The target is the DUF7716 domain-containing protein from Gilliamella apicola.

Target sequence: MFVDSDFDDTKKCIESANYYLSETTEEDDDMEEQEDKYLAWLKYATFLAIIDNKLEHHPNASEDDLIEAVIYYLEEDDFLD

Starting binder sequence: SILMIKNLFKIVFKLFRKLREAAKNGNLTRRTLASIFKEVAEEVRDQFDDDDDEDEAEEFLALLKDIIEEYYEAVQKKKQ

Co-folded model of the target and the binder:
């Protein structure tokens, strides 16, 4: 999954960014070549798993708690329960 | 083609919260899944309200249907 090149791992960006999902390896390669426009970010499946894991452990987790779990994964390469 | 999705986080959050609430209440049925999908689909289609984006909206909705199906099967497997 890709994001705009000015993206950072902040709550504001994660909450409201443009997310780009490619269908083919050729599309992925084309986007990776445009490093002035796009940044490679989390895989779509990984992003979903982070949210699902947090809600499994804390069903009443807030939006901020979910964003914290995403940021934790980006920093630690692990789920925040 | 490349799907550009704004508000992906909010859509995914809404979907998983609704799925988990239904499962917690013992109400994760095919009928409830269709209702959850309908609500999420209305929000997705609002983001793709341009005629050029209609096929992209349906592609993203197909991905969301796959998520819903996997979630339902996982919950049913836990009950067995």
């Amino acid at each position: 999954m890709f994001v705009d090149s000015d993206f950072d791992d902040t709550k504001k960006c994660i909450e409201s960014a443009n997310y780009y999902l490619s269908e083919t390896t050729e599309e992925d390669d084309d986007m990776e070549e445009q490093e002035d426009k796009y940044l490679a970010w989390l895989k779509y499946a990984t992003f979903l798993a982070i949210i699902d894991n947090k809600l499994e452990h804390h069903p009443n987790a807030s939006e901020d708690d979910l964003i914290e779990a995403v940021i934790y994964y980006l920093e630690e390469d692990d789920f925040l329960d | 083609s490349i799907l550009m999705i704004k508000n992906l986080f909010k859509i995914v959050f809404k979907l998983f919260r609704k799925l988990r609430e239904a499962a917690k209440n013992g109400n994760l049925t095919r009928r409830t899944l269709a209702s959850i999908f309908k609500e999420v689909a209305e929000e997705v289609r609002d983001q793709f309200d341009d005629d050029d984006d209609e096929d992209e909206a349906e592609e993203f909705l197909a991905l969301l249907k796959d998520i819903i199906e996997e979630y339902y099967e996982a919950v049913q497997k836990k009950k067995q």

All structures and binding effects here are computed predictions that await experimental testing.

## Trial 1: F13Y/R20L

In the binder's first helix, F13 lies against target E63 and L66, while R20 forms a salt bridge with target D52 and touches L55 and E56. What does F13Y/R20L do?

Prediction: Predicted binding is about the same, so the starting design remains the parent sequence. Y13 keeps the old contacts and adds target S62. L20 gives up the salt bridge and meets target L55 and P59, and binder R17 gains a hydrogen bond to the P59 backbone. Gains and losses may cancel.

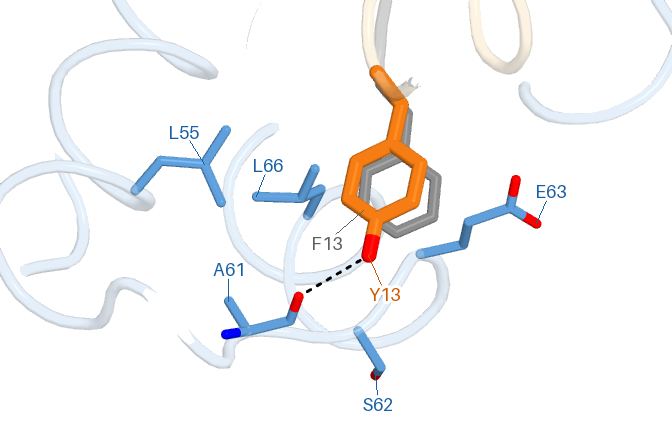
F13Y near target L55, A61, S62, E63 and L66, with the old side chain gray, the new one orange and target residues blue. These views use one predicted model apiece and draw its polar contacts as dashes; the description keeps to bonds found in a majority of the models.

## Trial 2: L3R/L8V

Binder L3 pairs its backbone with target L21, and binder L8 nestles against target M1, Y19 and F47. How does L3R/L8V fare?

Prediction: It is a poorer predicted binder and is dropped. R3 retains the pairing and adds a salt bridge to target E23, but V8 reaches only Y19. The lost hydrophobic contact may outweigh the new charge pair.

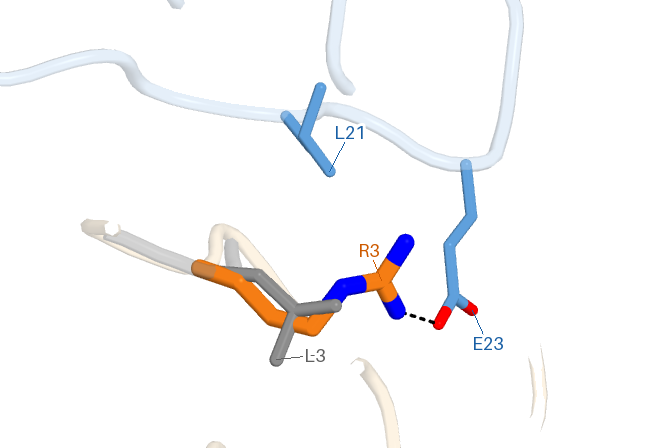
L3R beside target L21 and E23.

## Trial 3: S1H/K6H

Binder S1 makes a backbone hydrogen bond to target E27, and binder K6 grazes target A17 and N18. What follows from the loop mutations S1H/K6H?

Prediction: The predicted effect is neutral, and the parent sequence stays. H1 preserves the backbone bond, which needs no particular side chain. H6 hydrogen-bonds to target N18, perhaps gaining little over bonding to water.

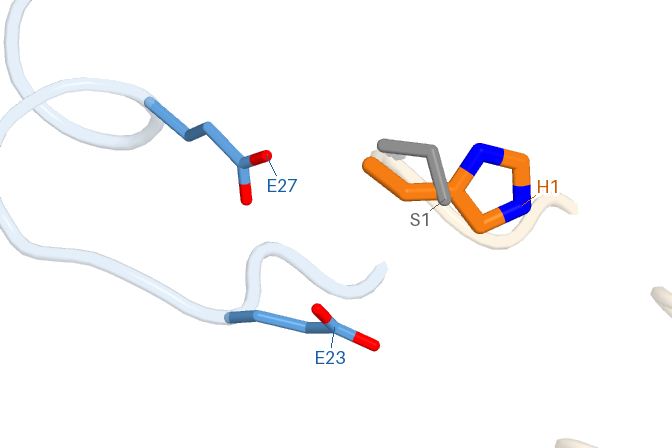
S1H beside target E23 and E27.

## Trial 4: F16H/F60L

Binder F16 rests against target L48, I51 and D52, while binder F60 only brushes target Y44. What happens with F16H/F60L?

Prediction: Predicted affinity is lower, and neither mutation is kept. H16 hydrogen-bonds to D52 and still touches I51 but loses L48, and L60 has no lasting target contact. A polar ring probably suits this largely hydrophobic patch less well, though F60L may contribute.

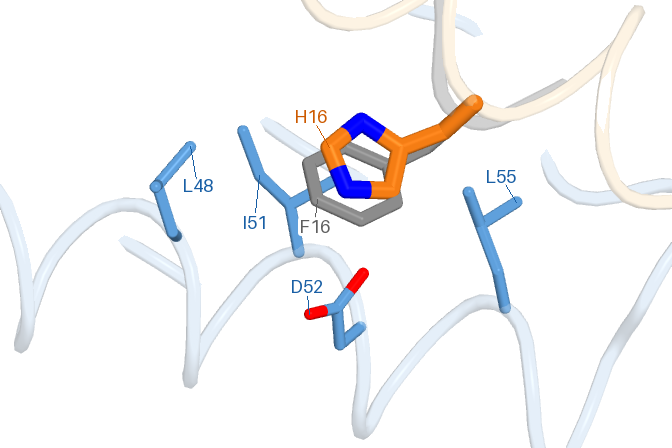
F16H among target L48, I51, D52 and L55.

## Trial 5: A74R

A74, in the binder's third helix, makes no consistent contact with the target. What is the effect of A74R?

Prediction: Predicted binding is stronger, and A74R enters the parent sequence. The long, positive side chain reaches target D52 and forms a salt bridge, the likely source of the gain. Binder R20 also picks up a hydrogen bond to the backbone of target L55.

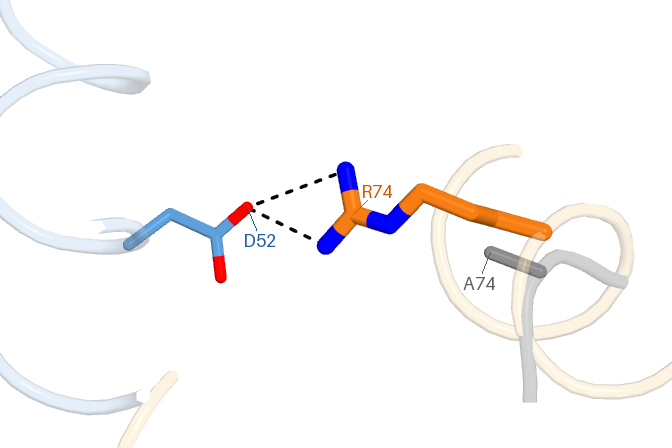
A74R beside target D52.

## Trial 6: F16L/I67A

Binder F16 and I67 both touch target L48, and F16 also meets target I51 and D52. How does F16L/I67A compare with the parent sequence?

Prediction: The predicted effect is negative, so the pair is discarded. L16 loses L48, and A67 hardly reaches it. Target L55 also loses its contact with binder F13 and its hydrogen bond from binder R20. As in trial 4, uncovering L48 is a plausible cost.

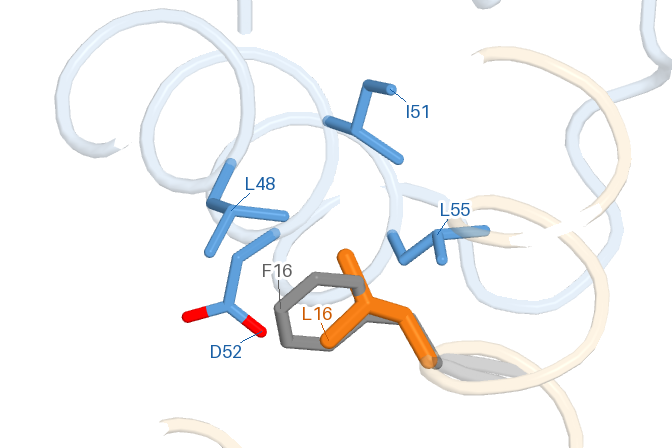
F16L among target L48, I51, D52 and L55.

## Trial 7: V12I

Binder V12, in the first helix, sits against target L48 and I51. What does V12I change?

Prediction: Predicted affinity is essentially unchanged, and the parent sequence keeps valine. The larger I12 also reaches target F47, but that contact appears to add little in this setting.

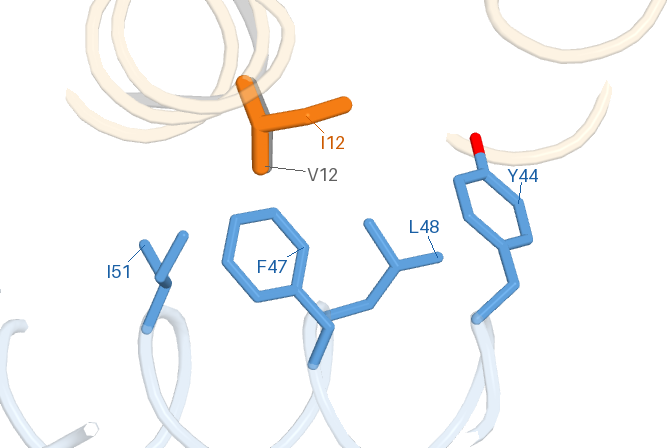
V12I near target Y44, F47, L48 and I51.

## Trial 8: I5V/R17M

On the binder's strand, I5 pairs its backbone with target Y19 and touches L21. Binder R17 hydrogen-bonds to the backbone of target A61. What comes of I5V/R17M?

Prediction: Predicted binding is weaker, and the parent sequence stands. V5 keeps the pairing but loses L21. M17 trades the hydrogen bond for contact with target L55, while binder F13 shifts from L55 to target S62. Either mutation could be responsible.

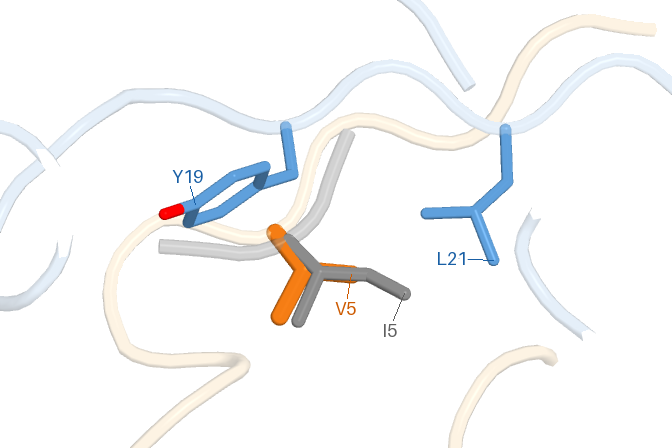
I5V beside target Y19 and L21.

## Trial 9: I5V/F13V

Binder I5 again starts against target Y19 and L21, and binder F13 contacts target L55, E63 and L66. What does I5V/F13V do?

Prediction: This is a better predicted binder and becomes the parent sequence. V5 retains only its backbone bond, and V13 settles against target I51 and L66. Binder F9 gains contact with target E15, and binder K10 forms a salt bridge with target E63. A smaller residue at 13 may let the helix seat better, although F13V is not tested alone.

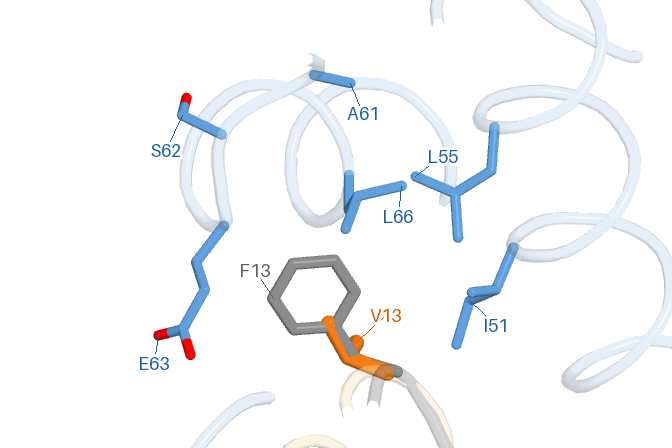
F13V among target I51, L55, A61, S62, E63 and L66.

## Trial 10: V12I/K79L

Binder V12 still touches target L48 and I51, while K79, near the binder's end, has no regular target partner. How does V12I/K79L fare?

Prediction: Predicted affinity is higher, and both mutations join the parent sequence. I12 touches the same residues as valine, and L79 stays off the interface, so the contacts do not explain the gain. Since V12I was neutral earlier, the cause could be K79L or a better fit of isoleucine beside the new V13.

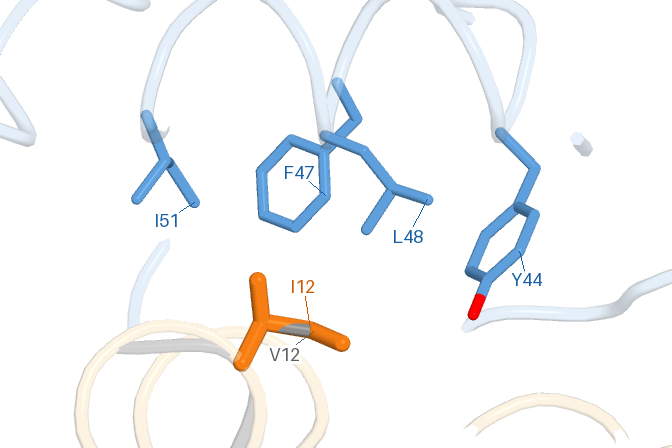
V12I with target Y44, F47, L48 and I51.

## Trial 11: L3I/L63I

Binder L3 shares a backbone hydrogen bond with target L21, and binder L63 skims target L21 and Y44. What if both become isoleucine, in L3I/L63I?

Prediction: The predicted effect is negative, and both leucines stay. I3 holds the backbone bond, I63 leans on Y44, and binder F60 gains contact with target L21. These added contacts do not account for the decline.

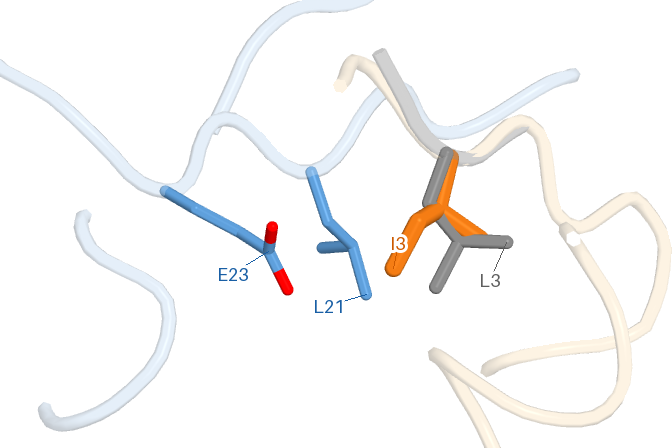
L3I beside target L21 and E23.

## Trial 12: V13Y/L64M

Binder V13 fits against target I51 and L66, whereas binder L64 has no persistent target contact. What happens with V13Y/L64M?

Prediction: Predicted binding is far weaker, and the pair is rejected. Y13 touches target E63 and L66 but loses I51, and M64 grazes target Y44. Binder I12 gains target F47, while binder I2 loses target S22. A bulky ring at 13 may undo the seating that valine allowed, though L64M could share the blame.

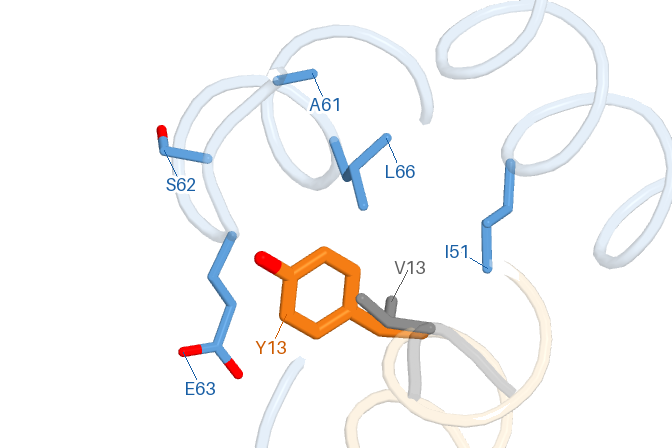
V13Y among target I51, A61, S62, E63 and L66.

## Trial 13: N7H/K10R

Binder N7 lies in a loop without a regular target partner, and binder K10 forms a salt bridge with target E63. What is the effect of N7H/K10R?

Prediction: Predicted affinity is about level, leaving the parent sequence in place. H7 brushes target E15 and A17, and R10 does not maintain the salt bridge, suggesting that this charge pair matters little.

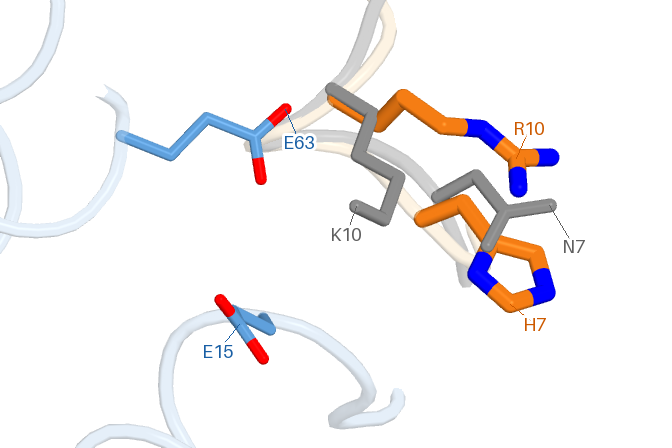
K10R and N7H with target E15 and E63.

## Trial 14: L63I

L63, in the binder's third helix, lightly touches target L21 and Y44. What does L63I do by itself?

Prediction: The variant is a poorer predicted binder and is set aside, despite firmer contact between I63 and Y44. Isoleucine branches close to the backbone and may suit this helix less well, which would also fit trial 11. A salt bridge from binder K78 to target E56 disappears too.

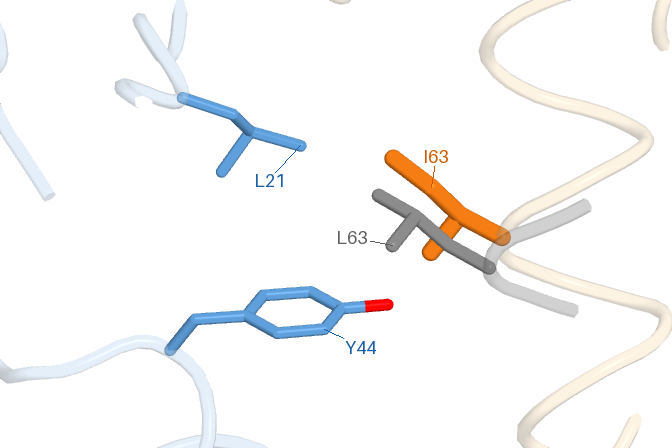
L63I beside target L21 and Y44.

## Trial 15: E21Q

Binder E21, in the first helix, does not steadily engage the target. Does removing its charge with E21Q matter?

Prediction: The predicted effect is neutral, and the mutation is not kept. Q21 likewise stays clear of the target, which probably explains the indifference.

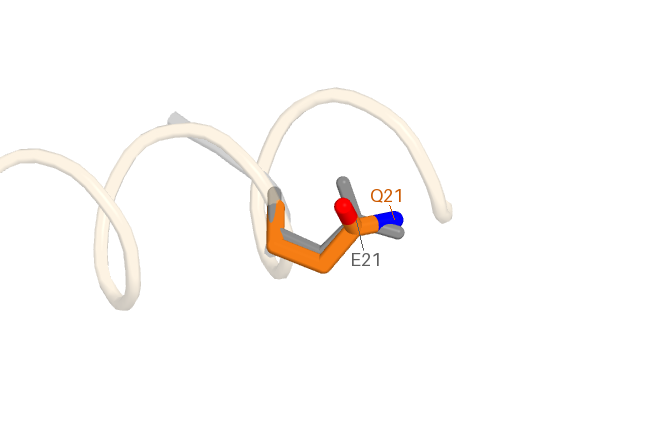
E21Q, with no target residue near enough to draw.

## Trial 16: N7H

Binder N7 still lacks a lasting target contact. How does N7H fare alone?

Prediction: Predicted binding is much the same, and the parent sequence is retained. H7 makes only glancing contact with target E15 and A17. The salt bridges from binder K10 to target E63 and from binder K78 to target E56 both vanish, so neither seems essential.

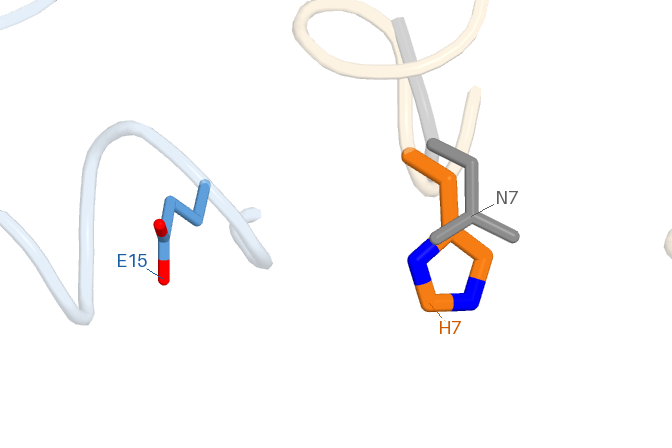
N7H beside target E15.

## The best design

The best design comes from trial 10 and carries I5V/V12I/F13V/A74R/K79L. It is a far better predicted binder than the starting design, and its interface is modelled with confidence.

Final binder sequence: SILMVKNLFKIIVKLFRKLREAAKNGNLTRRTLASIFKEVAEEVRDQFDDDDDEDEAEEFLALLKDIIEEYYERVQKKLQ

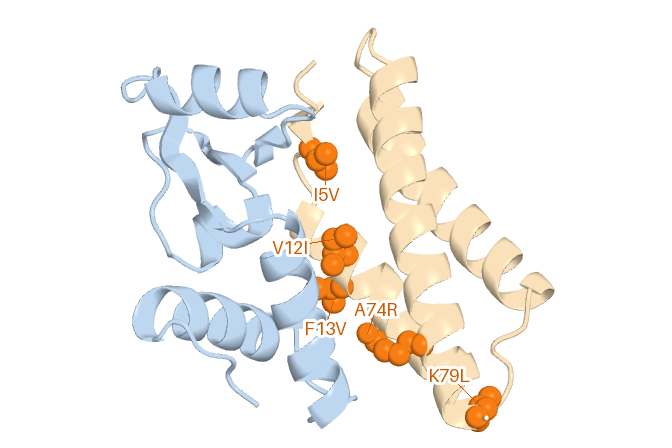
The final complex, with the target pale blue, the binder pale orange and side chains that differ from the start as orange spheres.

## What does this target want from a binder?

The predictions favor a short strand paired with the target's strand, followed by a helix with a hydrophobic face. Binder positions 3 and 5 supply backbone hydrogen bonds to target L21 and Y19, while binder I2 and M4 lie against target Y20.

Along the helix, they favor large hydrophobic side chains at binder L8, F9 and F16, which together cover target F47, L48, I51 and L66, helped by binder I67 from the third helix. Between them, the best design has isoleucine at 12 and a small valine at 13.

Around this patch, the predictions favor arginine at binder position 74, facing target D52, the only gain traced to a single mutation. Binder R17 and R20 add hydrogen bonds to the target's backbone, whereas the salt bridges from binder K10 and K78 look dispensable.

The predictions argue against isoleucine at binder position 63. Less certainly, because the mutations came in pairs, they also disfavor an aromatic ring at 13 and smaller side chains at 8, 16 or 67.